The target was a ribbon-helix-helix protein from Hyphomicrobiales.

Target sequence: MTALTDNARPRKHSLNIAGHRTSISLEDAFWTALREIAREEQRPVGDIVAEIDGARGASGLSSAIRVYVLSRYRQKATWQQGQR

Starting binder sequence: GEEEEEEEEDDDAIRVRAQVLLLQFLPQILRAPSRADRKSLTRSYISKIRRLLRRAPGPPAFREVREILSYLEGKLEALEAAEEEEEQ

All structures and binding outcomes below were predicted from modelled interfaces, and none was measured.

## Mutant 1: E7Q and Q19D

Both mutations lay in the binder's first helix, where E7 made no lasting target contact and Q19 rested against target F30 and L70. Together they were a predicted loss for binding. D19 kept the same partners, but the binder shifted. Among other changes, its V20 moved from target F30 to A29, and its L22 left target L70. A short, charged side chain probably suited this hydrophobic patch poorly, although E7Q was not tested separately.

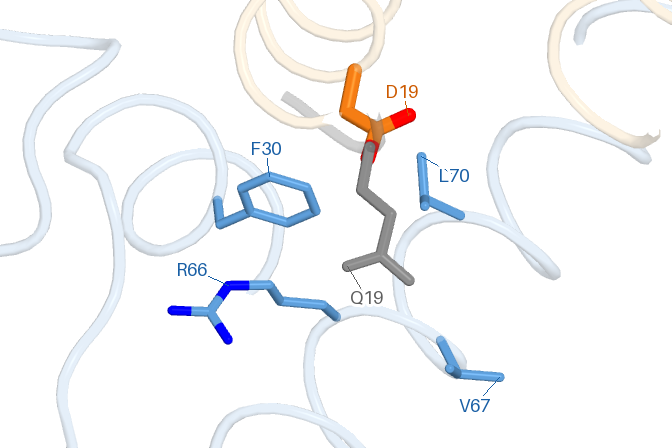
Q19D beside target F30, R66, V67 and L70, with the old side chain in gray, the new one in orange and target residues in blue. The close-ups each come from a single predicted structure, whose polar contacts are dashed; the text counts only contacts that most of the models share.

## Mutant 2: L26V

Binder L26, in the first helix, lay against target Y73 and R74. Predicted binding of L26V was on par with that of the current lead, still the starting design. The pose shifted, and V26 met target Y73, K76 and A77, while binder L22 exchanged target L70 for R74. The smaller hydrophobic residue seemed to be accommodated by trading contacts.

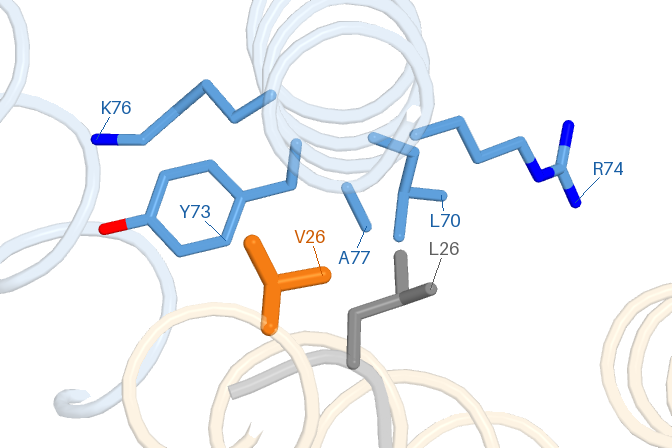
L26V with target L70, Y73, R74, K76 and A77.

## Mutant 3: Q19N and L23A

Both mutations shortened side chains on the binder's first helix. Q19 had touched target F30 and L70, and L23 had nestled among target A29, F30, A33, V69, L70 and Y73. The mutant's predicted hold on the target was far weaker, and no reliable binding arrangement emerged. Trimming both residues probably left the hydrophobic patch underfilled, but their effects could not be separated.

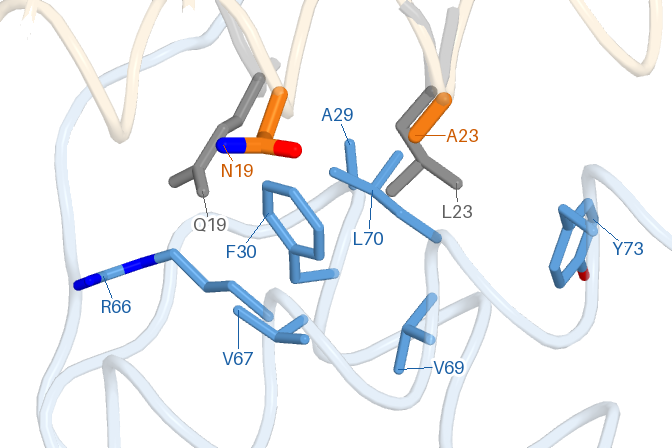
L23A and Q19N, laid onto the earlier design's pose, with target A29, F30, R66, V67, V69, L70 and Y73.

## Mutant 4: L23V and L79I

Binder L23 occupied the patch around target F30, L70 and Y73, whereas L79, in the third helix, had no persistent target contact. The mutant behaved as a severely compromised binder in the model and could not be placed with confidence. Valine is shorter than leucine and less favorable in helices, so L23V was the likelier cause, though L79I may have contributed.

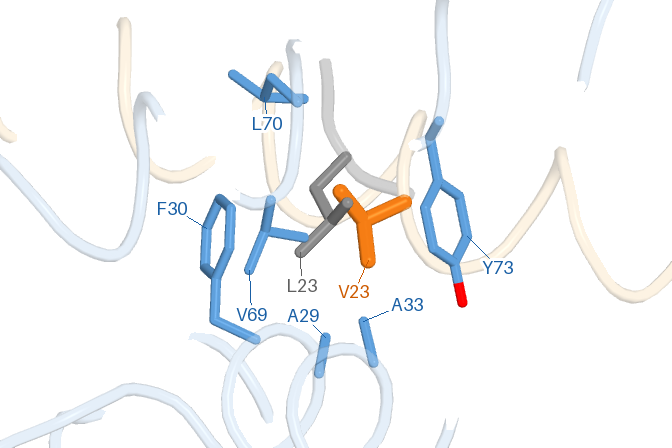
L23V with target A29, F30, A33, V69, L70 and Y73.

## Mutant 5: E9K and V20R

In the binder's first helix, E9 had no regular partner on the target, and V20 touched target F30. The pair of mutations was a large predicted loss for binding, leaving no dependable pose. A long, charged arginine may have fitted badly where a compact hydrophobic group had met the aromatic ring. An effect of the charge reversal at position 9 could not be excluded.

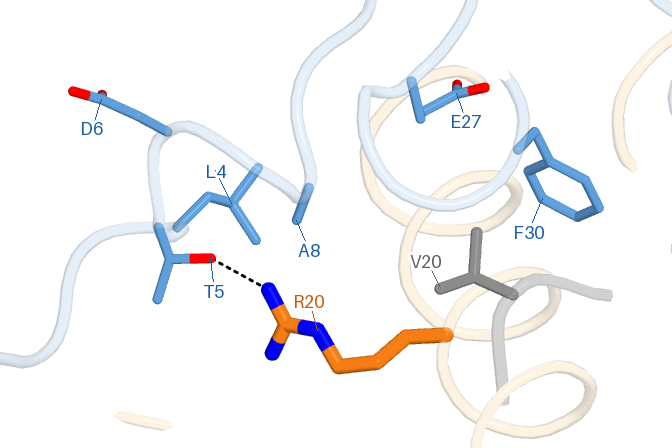
V20R with target L4, T5, D6, A8, E27 and F30.

## Mutant 6: E5D and Q19E

Binder E5, near the start of the first helix, made no stable target contact, while Q19 adjoined target F30 and L70. Predicted binding was much weaker than that of the current lead. E19 still reached both residues, but the binder moved, separating its V20 from target F30 and its L23 from target L70. Glutamate closely matches glutamine in shape, which pointed to charge as the problem, with E5D as a possible contributor. The contacts did not explain why this mutant fared worse than the one carrying Q19D.

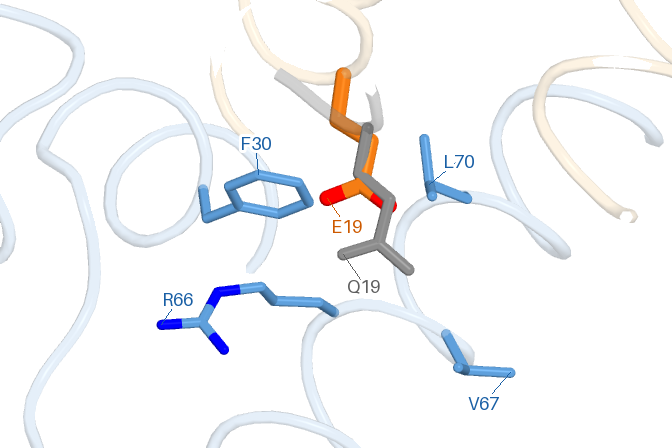
Q19E with target F30, R66, V67 and L70.

## Mutant 7: R17D

R17, in the binder's first helix, only grazed the target's loop residue A8. With R17D, the modelled hold on the target was essentially unchanged. The pose shifted, but D17 kept the same marginal contact, suggesting that charge mattered little at this peripheral site.

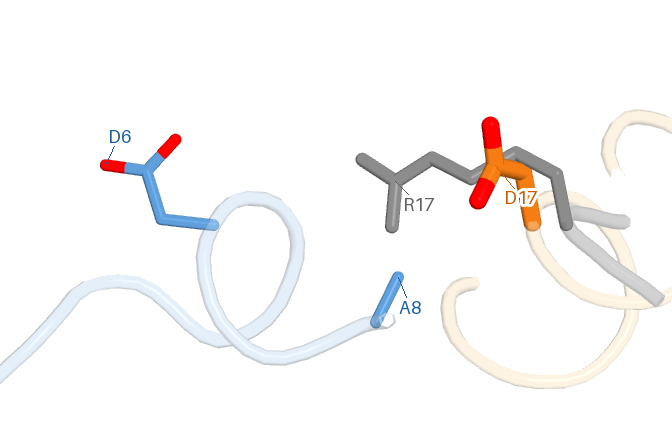
R17D with target D6 and A8.

## Mutant 8: L23D and L30K

These mutations put charges in place of two leucines on the binder's first helix. L23 had sat in the target's hydrophobic patch, and L30 had touched target A77 and Q80. The mutant was predicted to be a greatly impaired binder, with no credible pose. Burying aspartate among nonpolar residues would be costly and was a plausible cause, but the role of L30K remained unresolved.

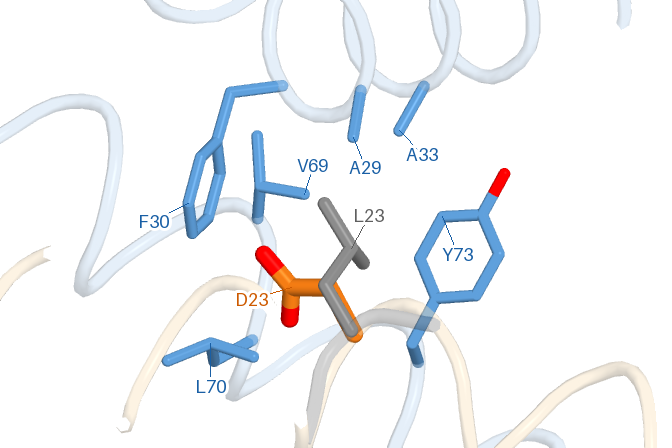
L23D, laid onto the earlier design's pose, with target A29, F30, A33, V69, L70 and Y73.

## Mutant 9: L23A and K75T

Binder L23 lay between target F30, Y73 and their neighbors, and K75, in the third helix, formed a hydrogen bond with target Q81. Replacing both was a major loss for predicted binding, and the model found no convincing placement. Alanine could probably not fill the leucine's space, nor threonine match the lysine's reach. Either or both could have been responsible.

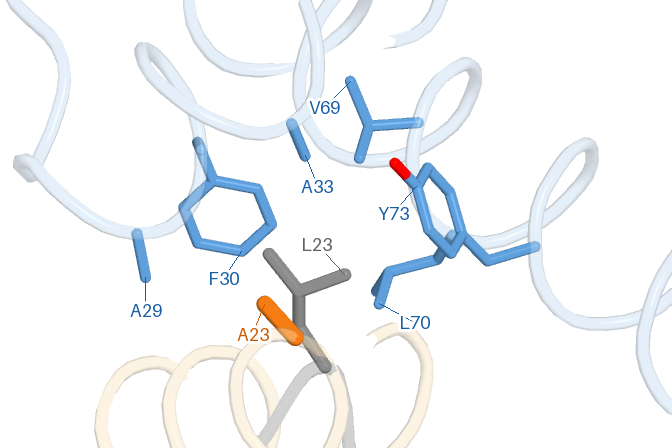
L23A with target A29, F30, A33, V69, L70 and Y73.

## Mutant 10: Q19G

This mutation removed the binder side chain that leaned on target F30 and L70. Computed binding was far weaker than that of the current lead. G19 scarcely reached either residue, and in the shifted pose binder L23 lost target L70 and binder L26 lost target R74. New contacts, including binder I68 with target R74 and binder Y71 with target T78, did not compensate. This single mutation established the importance of Q19 in the model, probably because it covered the patch and supported the helix better than flexible glycine.

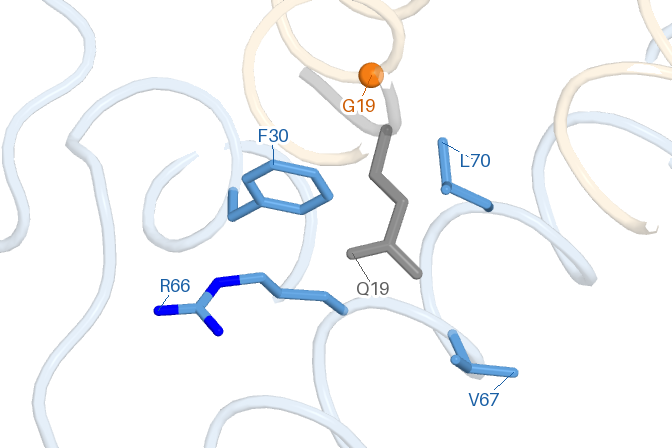
Q19G with target F30, R66, V67 and L70.

## Mutant 11: I29V

I29, in the binder's first helix, brushed target Q81. The I29V mutant's predicted hold on the target was about the same. V29 made no sustained target contact, so the original light touch had apparently contributed little.

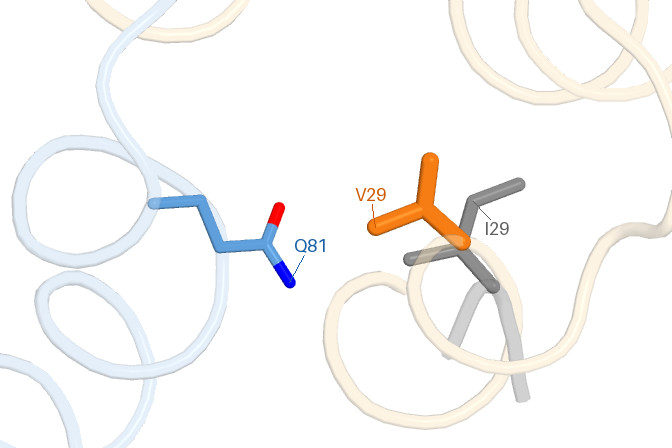
I29V with target Q81.

## Mutant 12: L22M

L22, in the binder's first helix, sat against target L70. L22M behaved as a poorer binder in the prediction. M22 made only glancing contact with L70, suggesting that branched leucine fitted this spot more snugly than the slender, flexible methionine.

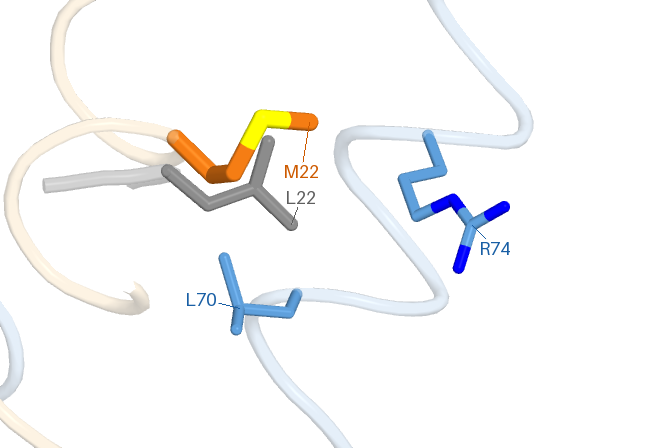
L22M with target L70 and R74.

## Mutant 13: A82Q

A82, in the binder's third helix, had no consistent contact with the target. A82Q was a predicted gain for binding, and the mutant became the current lead. Q82 made no consistent contact either, so the interface contacts did not account for the improvement.

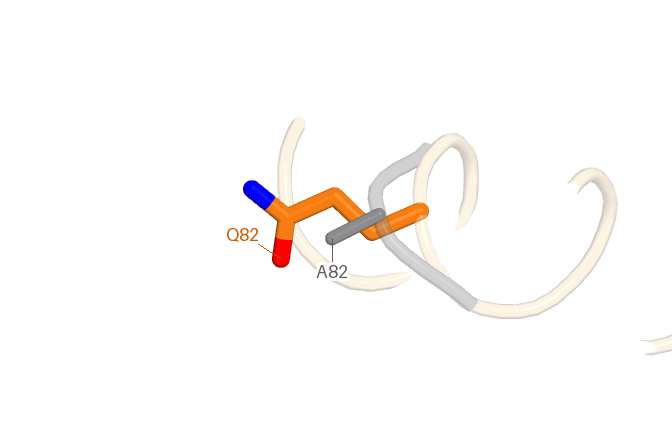
A82Q, with no target residue close enough to be drawn.

## Mutant 14: L23V and K75R

In the current lead, binder L23 contacted target A29, F30, A33, L70 and Y73, and binder K75 still formed its hydrogen bond with target Q81. The mutant's predicted binding was far weaker than the lead's, and its position on the target was uncertain. Arginine preserves positive charge and can donate hydrogen bonds, and L23V had now fared badly with two different partners. Shortening residue 23 was therefore the more likely cause.

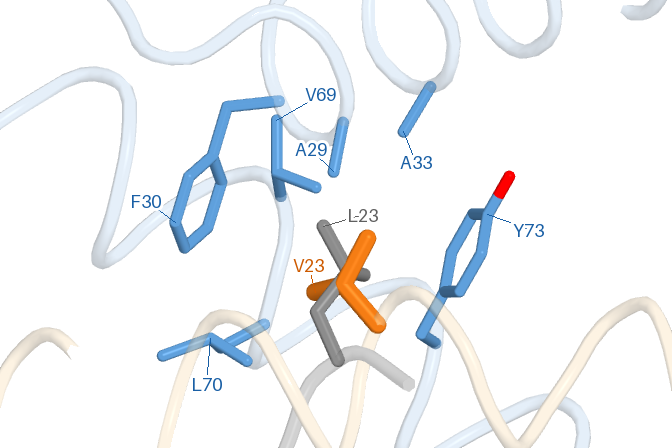
L23V with target A29, F30, A33, V69, L70 and Y73.

## Mutant 15: P27K and A78S

P27, in the binder's first helix, touched target Y73, while A78, in the third helix, had no lasting target contact. The mutant's modelled hold on the target was stronger, and it became the current lead, retaining A82Q. K27 kept the Y73 contact and formed a salt bridge with target E36. S78 lightly touched target Q81, and binder L30 gained a contact with target K76. Lysine plausibly helped by laying its hydrocarbon portion along the ring while pairing its charge, and removing proline may have steadied the helix. Neither mutation was tested alone, however.

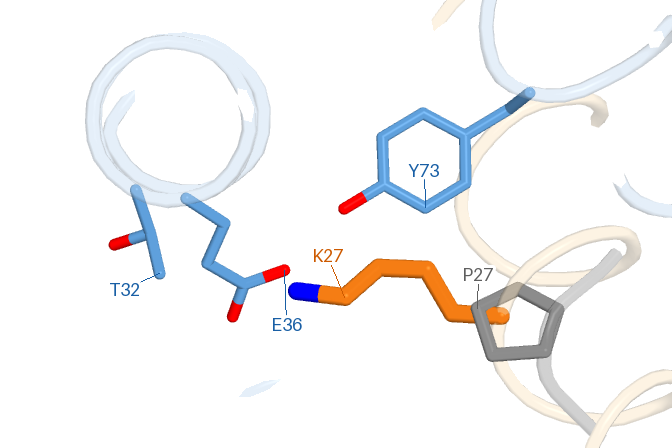
P27K with target T32, E36 and Y73.

## Mutant 16: Y71W

In the current lead, Y71 of the binder's third helix rested against target R74. Y71W behaved as a weaker binder in the model and was not kept. W71 retained the R74 contact, so the contacts offered no clear explanation, though the larger ring may have fitted less well.

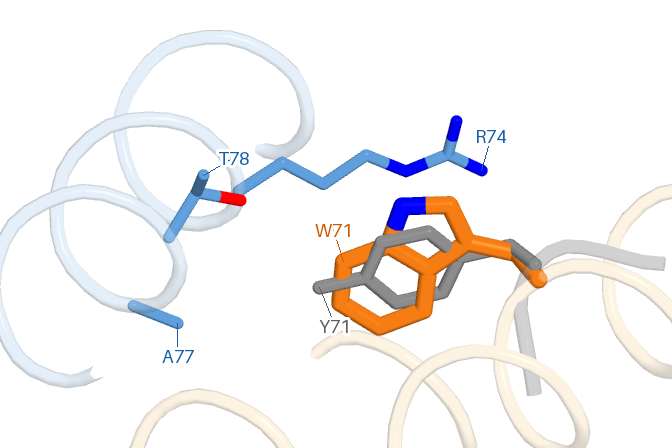
Y71W with target R74, A77 and T78.

## Final design and target preferences

The best design overall was mutant 15, carrying P27K, A78S and A82Q. Its interface was modelled with confidence, and its predicted binding was far better than that of the starting design.

Final binder sequence: GEEEEEEEEDDDAIRVRAQVLLLQFLKQILRAPSRADRKSLTRSYISKIRRLLRRAPGPPAFREVREILSYLEGKLESLEAQEEEEEQ

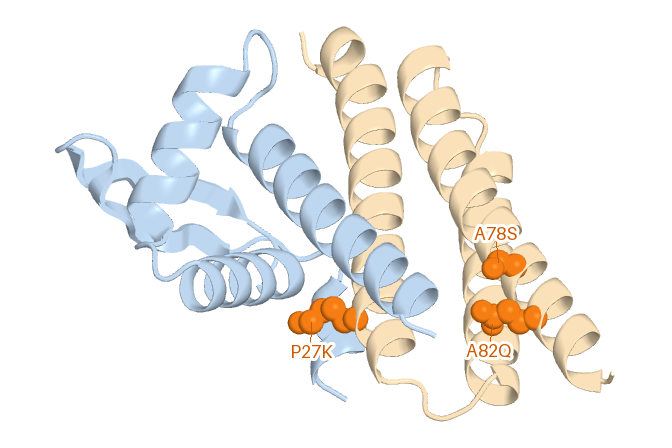
The whole final complex, with the target in pale blue, the binder in pale orange and side chains that differ from the start as orange spheres.

The predictions favored a binder helix with a largely hydrophobic face covering target F30, L70 and Y73. Leucine at binder position 23 lay at its center. Every mutant with alanine, valine or aspartate there fared far worse, although each carried a second mutation. Beside it, the predictions favored a long, neutral glutamine at 19, leucine over methionine at 22 and, less certainly, a compact hydrophobic residue at 20. Position 26 accepted either leucine or valine, and binder V16 and L30 extended the contact face at either end.

Around this core, the preferred design had lysine at binder position 27 paired with target E36, tyrosine at 71 against target R74, and lysine at 75 hydrogen-bonded to target Q81. It also carried S78, whose contribution was unresolved, and Q82, whose predicted benefit was unexplained. Binder positions 17 and 29 tolerated the substitutions tried. The changes to avoid, on these predictions, were shortening or charging residues 19 and 23, placing a bulky charged group at 20, and enlarging the ring at 71.